Fitting a nanobody to a bacterial NucS domain

A surface that mixes oily side chains, charged groups and exposed backbone poses an awkward problem: a binder must cover the hydrocarbon while replacing the water it strips from polar atoms. The target here, a bacterial endonuclease NucS domain-containing protein, offered such a site, made of strands, helices and loops. Nothing was measured in a laboratory, and every structure and outcome below was computed.

Target sequence: MNKLESKIRDYLSDNLELIEKGLMLIKKEFPLENSHGAGGSIDILAKDKLGHYVVIEIKRSDQVARAALHELTKYTALLRSTKGIRRENIRTILLSTTWHELRVPFQEYCRVCEVPSEGFLMAVSEA

Starting nanobody: QVQLVESGGGLVQAGGSLRLSCAASRSDVYIPEMGWYRQAPGKQRELVADIKRDGSTKYADSVKGRFTIARDNAKNTAYLQMNSLKPEDTAVYYCNALAGDIVQPLLWGQGTQVTVSS

The predicted pose of the binder on its target:
């Protein structure tokens, strides 16, 4: 469970071109401070060819869709507030091994969110 | 880099038929899954039909026996044959697909309107 998501994170960090050509890794498990309590860490923070910061989150199998989408919103806000990164220079990617219950909530999230977002399925051989 | 283009929507009387097509912009990309969702005004998108590359299908209960999904793997094109249309089938129909091998972007088409008049 958590081991699979860690393996996916490690593999993708070394193979970002599978997601998008020209992505450059900034850091795996990028820490974000929160002045009001527990922070968090972005699974993969990358930078694209145009200089945009790309937040890549891997949905855990034990995580409901709403919680995963909330993390994207939280990390976007924290990048803006703690690192001074402008909204126009941030985009997010949500990656999951399953999409059947995520497709509709994610589509709605993308319609209303303040930054561009894309979804990807990570195919795993043993499911 | 891969786009989905829907066609075949329109206005039809109840009891009529329409055939929707969804063509991927590239035929050389692996697309393990293609499907149709629909969204009526004020409602959330709902699954209509889905087809995997091996031909296996899934249908919403509300359309079973009336709608048929098929695909042409060589053209990366899915077809939705909609028979015995009812006014409650009125919606924007969206094509959806997963494309690629190990890392598969989730793709939505722009939608095509289907209106069924009584």
């Amino acid at each position: 469970m958590n081991k699979l998501e860690s393996k996916i994170r490690d593999y993708l960090s070394d193979n970002l071109e599978l997601i998008e050509k020209g992505l450059m890794l900034i850091k795996k498990e990028f820490p974000l401070e929160n002045s009001h309590g527990a922070g968090g860490s972005i699974d993969i923070l990358a930078k694209d060819k145009l200089g945009h910061y790309v937040v890549i989150e891997i949905k855990r199998s034990d995580q409901v869709a709403r919680a995963a989408l909330h993390e994207l919103t939280k990390y976007t806000a924290l990048l803006r507030s703690t690192k001074g990164i402008r909204r126009e220079n941030i985009r997010t990617i949500l990656l999951s091994t399953t999409w059947h219950e995520l497709r509709v909530p994610f589509q709605e999230y993308c319609r209303v969110c303040e930054v561009p977002s894309e979804g990807f399925l990570m195919a795993v051989s043993e499911a | 880099q891969v786009q989905l283009v829907e066609s075949g929507g329109g206005l039809v009387q109840a009891g009529g038929s329409l055939r929707l097509s969804c063509a991927a912009s590239r035929s050389d990309v692996y697309i393990p899954e293609m499907g149709w969702y629909r969204q009526a005004p004020g409602k959330q998108r709902e699954l209509v039909a889905d087809i995997k590359r091996d031909g296996s299908t899934k249908y919403a209960d509300s359309v079973k026996g009336r709608f048929t999904i098929a695909r042409d793997n060589a053209k990366n094109t899915a077809y939705l044959q909609m028979n015995s249309l009812k006014p409650e089938d009125t919606a924007v129909y969206y094509c959806n697909a997963l494309a690629g091998d190990i890392v598969q972007p989730l793709l939505w088409g722009q939608g095509t309107q289907v209106t069924v008049s009584s």

Residues were numbered sequentially along each chain, without an antibody scheme. In the starting model, the binder's CDR3 loop ran along a target strand, with I102, Q104 and L106 making backbone hydrogen bonds to the target's A123, L121 and G119, respectively. The binder's E33 formed a salt bridge with the target's R103, and its framework residues Y37, R45 and W108 rested against the target's V104 and Q107. Each edit was made on the parent sequence, meaning the best design up to that point, and compared with it.

The first trial made V103L in CDR3, and predicted affinity fell far below that of the parent sequence. Valine had nestled against the target's L18, I19 and F120, whereas the leucine variant could not be placed reliably. Leucine is just as oily, but it is longer and branches farther from the backbone, which suggested that shape mattered here. The edit was dropped.

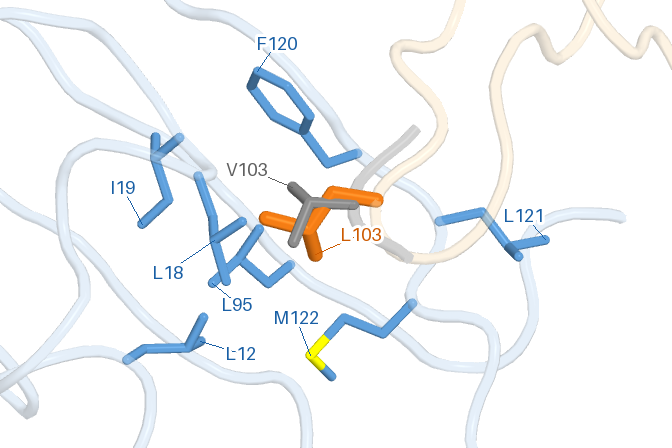
V103L near the target's L18, I19 and F120, with the old side chain in gray, the new one in orange and target residues in blue. These views use one predicted model apiece and draw its polar contacts as dashes; the text goes by what most predictions agree on, which may be fewer bonds.

The neighboring edit I102L read as a probable gain in computed affinity. Isoleucine had touched the target's M122 and hydrogen-bonded through its backbone to A123. Leucine kept both interactions and also reached the target's Y11, so moving the branch outward apparently covered more nonpolar surface. I102L entered the parent sequence.

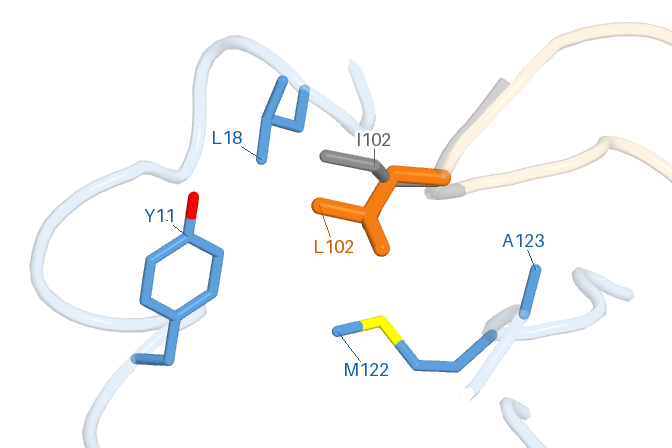
I102L beside the target's Y11, M122 and A123.

Q104V, also in CDR3, was predicted to be strongly affinity-lowering. Glutamine had lain against the target's L121 and shared a backbone hydrogen bond with it, but valine yielded no trustworthy model of the complex. That bond needs no particular side chain, so the cause remained uncertain. Glutamine was retained.

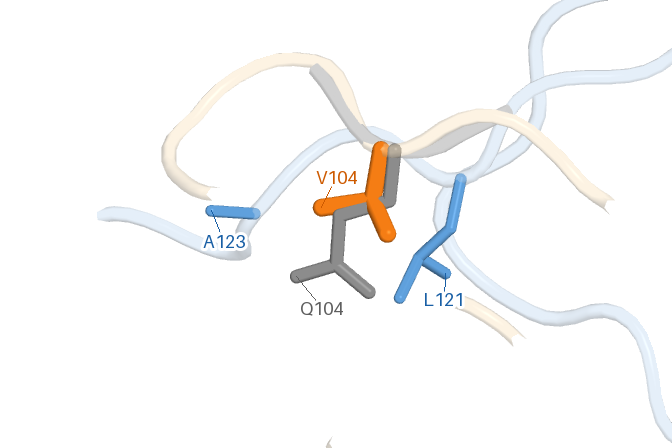
Q104V beside the target's L121 and A123.

With V103M, the modelled affinity was much lower than that of the parent sequence. Methionine kept valine's partners and extended to the target's L12, L95 and M122. Meanwhile the binder's L102 lost Y11 and M122 and met L18 instead. The longer side chain seemed to have gained its contacts by displacing a neighbor, and it was rejected.

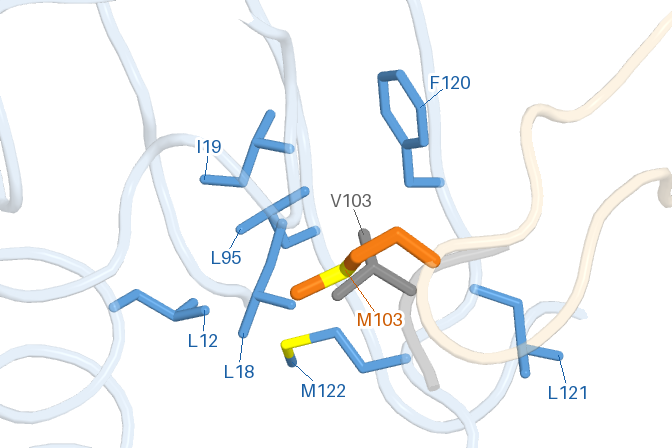
V103M among the target's L12, L18, I19, L95, F120 and M122.

For V103S, the prediction pointed to a large loss in affinity, and no dependable binding arrangement emerged. Serine's small, polar side chain would be a poor cover for the target's L18, I19 and F120. Since two larger residues had also fared badly, the position appeared to require both valine's oiliness and its compact shape. Valine stayed.

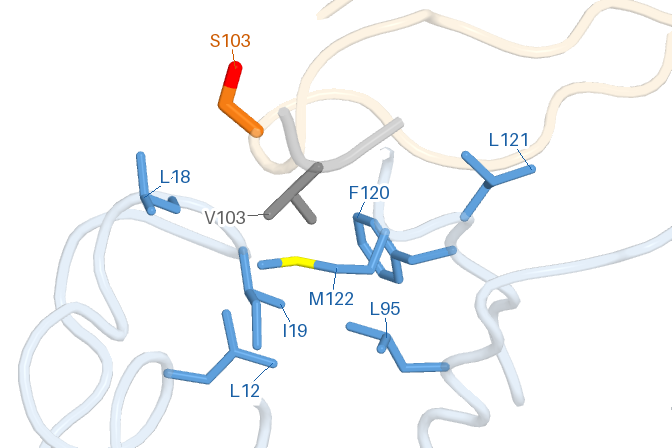
V103S, laid onto the earlier design's pose, near the target's L18, I19 and F120.

The CDR3 edit L98F was classed as affinity-enhancing in the computation. Leucine had touched only the target's L121, while phenylalanine also met W99, plausibly because a broad ring could span the two hydrophobic side chains. The binder's L106 also exchanged a contact with the target's R103 for one with F106. L98F joined I102L in the parent sequence.

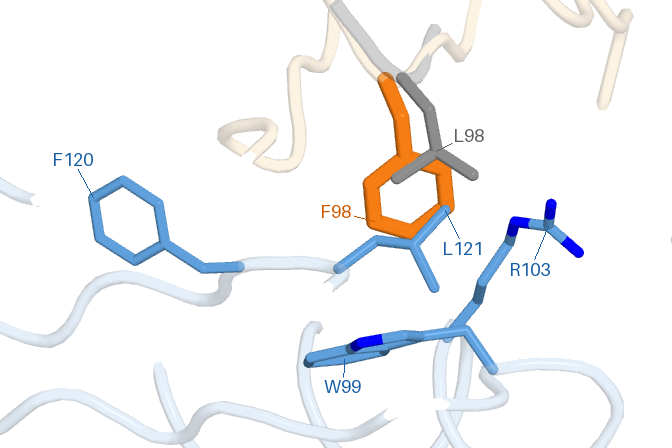
L98F near the target's W99, R103 and L121.

Q104F left the expected affinity far lower. Phenylalanine preserved the backbone bond and packing with the target's L121 and added A123, and the binder's D50 gained a salt bridge with the target's R103. However, the binder's L102 lost M122 and its V103 lost I19. The ring may have disturbed the seating of the loop, and it was not kept.

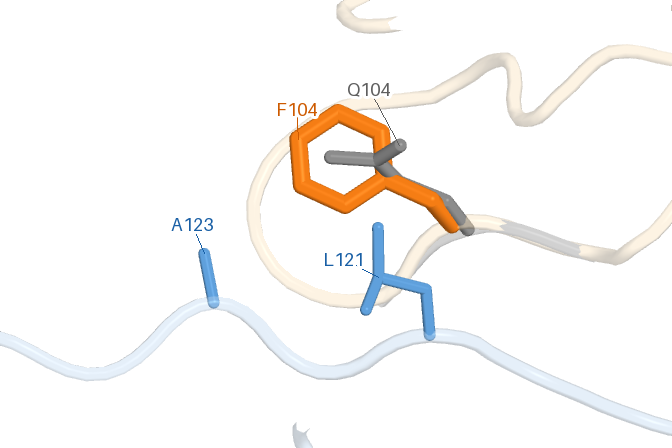
Q104F beside the target's L121 and A123.

L102W came out as a likely loss in predicted affinity. Tryptophan held on to the target's Y11 and the backbone bond to A123 but gave up M122. Of the three residues examined here, only leucine had touched both Y11 and M122, which probably explained its advantage. It remained in place.

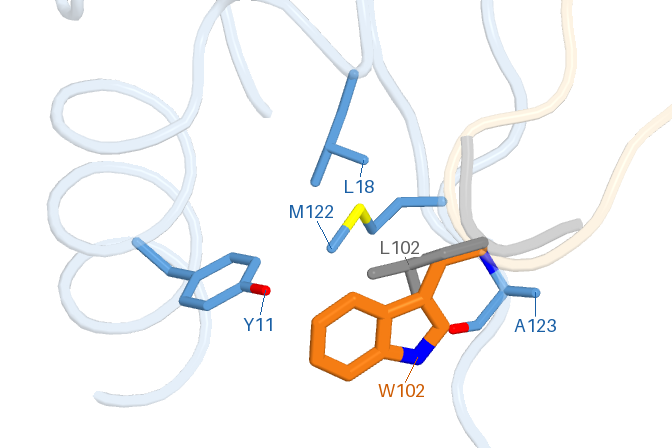
L102W beside the target's Y11, M122 and A123.

The CDR3 variant P105T was computed to be affinity-lowering. Threonine lay against the target's F120 just as proline had, so the contacts did not explain the difference. It may have given up proline's rigidity without supplying a new interaction in return. The parent sequence was unchanged.

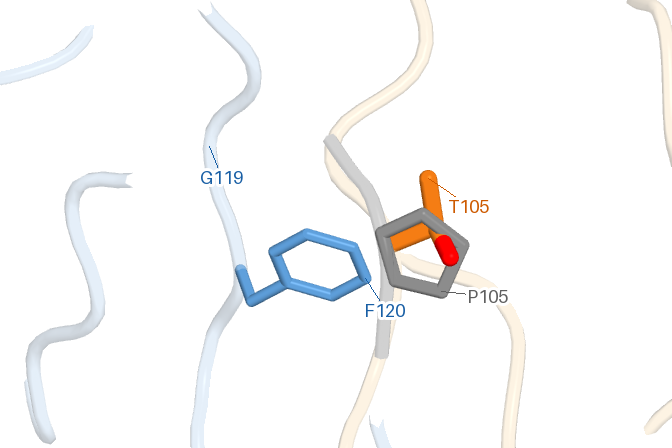
P105T beside the target's G119 and F120.

Q104V was tried again, now in the presence of L98F, and its predicted affinity was again far below that of the parent sequence. In place of glutamine's packing and backbone bond with the target's L121, there was once more no credible model. Both valine and phenylalanine branch closer to the backbone than glutamine and lack its polar tip, and either feature might have mattered. The edit was discarded.

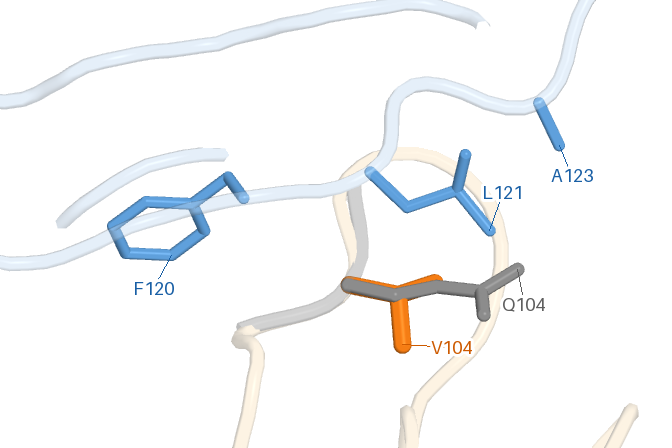
Q104V near the target's F120, L121 and A123.

For P105K, the calculation indicated a probable gain in affinity. Lysine preserved proline's contact with the target's F120, lay along E118 and formed a salt bridge with it. A hydrocarbon stem ending in a positive charge suited this pairing of an aromatic and an acidic residue, and the salt bridge was plausibly what threonine had lacked. P105K was carried forward.

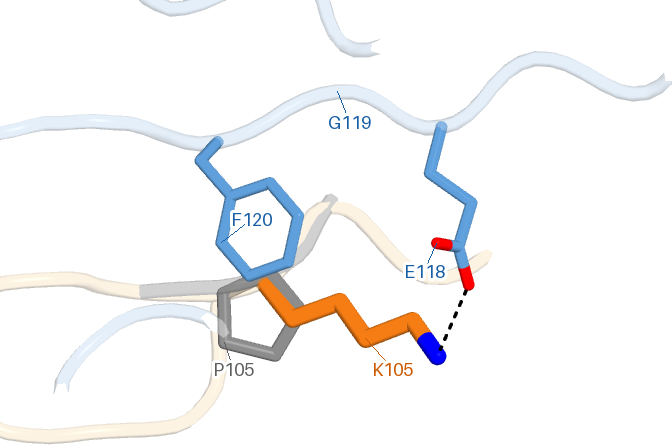
P105K beside the target's E118, G119 and F120.

D101G, in CDR3, was predicted to be roughly affinity-preserving. Aspartate had only grazed the target's A123, and glycine did the same, so the acidic side chain seemed to contribute little. Offering no advantage, the edit was set aside.

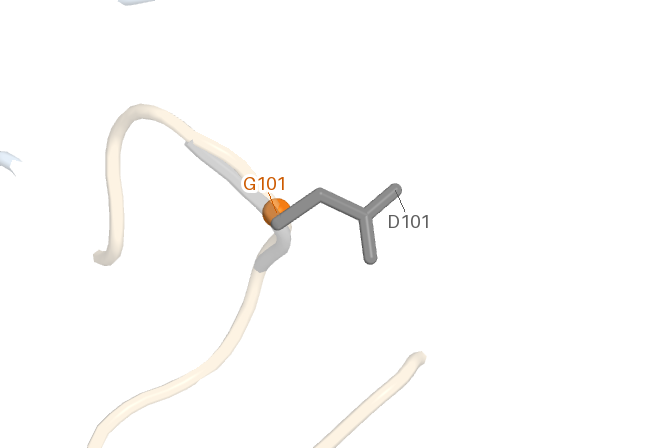
D101G, with no target residue close enough to be drawn.

With R53Y in CDR2, the modelled affinity was about the same as that of the parent sequence. Neither arginine nor tyrosine made lasting contact with the target. The binder's L106 regained its contact with the target's R103, to no evident benefit, and the edit was not adopted.

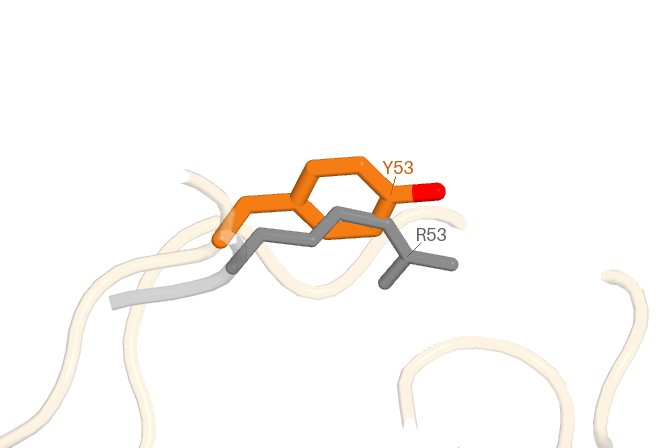
R53Y, with no target residue near enough to appear.

The CDR1 edit I31F probably made no real difference to computed affinity. Neither side chain engaged the target consistently, so the ring had no partner to cover. The binder's L106 switched from the target's F106 to R103, apparently an even trade. Isoleucine was kept.

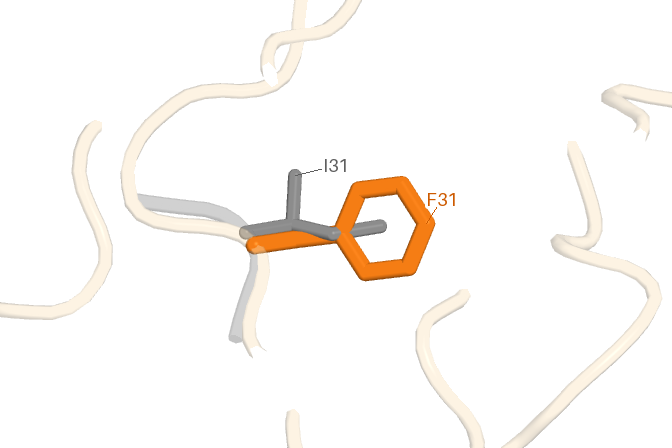
I31F, with no target residue within drawing range.

N96K, at the base of CDR3, was predicted to be sharply affinity-lowering. Asparagine had hydrogen-bonded to the target's R103, whereas lysine put a positive charge beside that arginine, and the binder's W108 lost its contact with it as well. Repulsion in place of a hydrogen bond was the likely cause, and asparagine stayed.

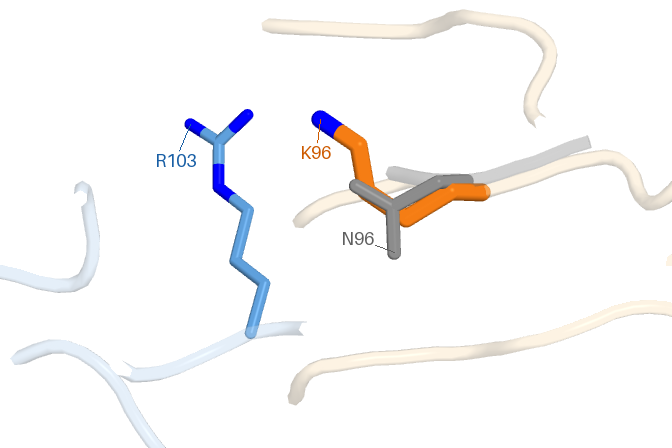
N96K beside the target's R103.

D54G in CDR2 left the expected affinity essentially unchanged. Neither aspartate nor glycine held a contact with the target, consistent with a position outside the interface. The parent sequence stood.

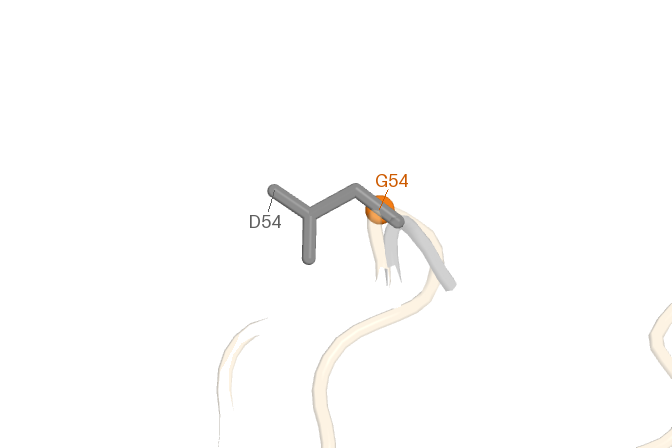
D54G, with no target residue close enough to be shown.

The best design overall carried I102L, L98F and P105K. Its interface was modelled with confidence, and it was predicted to bind far better than the starting nanobody.

Final sequence: QVQLVESGGGLVQAGGSLRLSCAASRSDVYIPEMGWYRQAPGKQRELVADIKRDGSTKYADSVKGRFTIARDNAKNTAYLQMNSLKPEDTAVYYCNAFAGDLVQKLLWGQGTQVTVSS

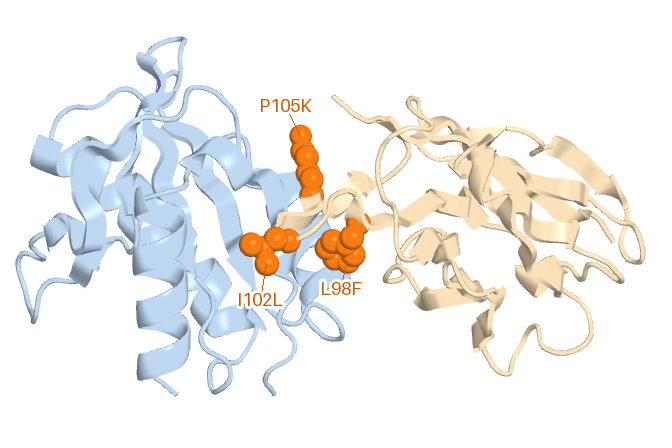
The whole final complex, with the target in pale blue, the binder in pale orange and the changed side chains F98, L102 and K105 as orange spheres.

For this target, the predictions favored a CDR3 paired through its backbone with the target's G119, L121 and A123, with each side chain matched to its surroundings. They favored an aromatic ring at binder position 98 for the target's W99 and L121, leucine at 102 for Y11 and M122, compact valine at 103 for L18, I19 and F120, glutamine at 104 beside L121, and lysine at 105 for E118 and F120. The target's R103 was served by neutral, polar N96 and acidic E33. The binder's L106, Y37, R45 and W108 completed the interface, although they, like E33, were never varied.

The predictions argued against larger or polar residues at binder position 103, valine or phenylalanine at 104, tryptophan at 102, threonine at 105 and a positive charge at 96, while the edits at 31, 53, 54 and 101 offered little. Added contacts were favored when they left the packing of V103 and L102 intact.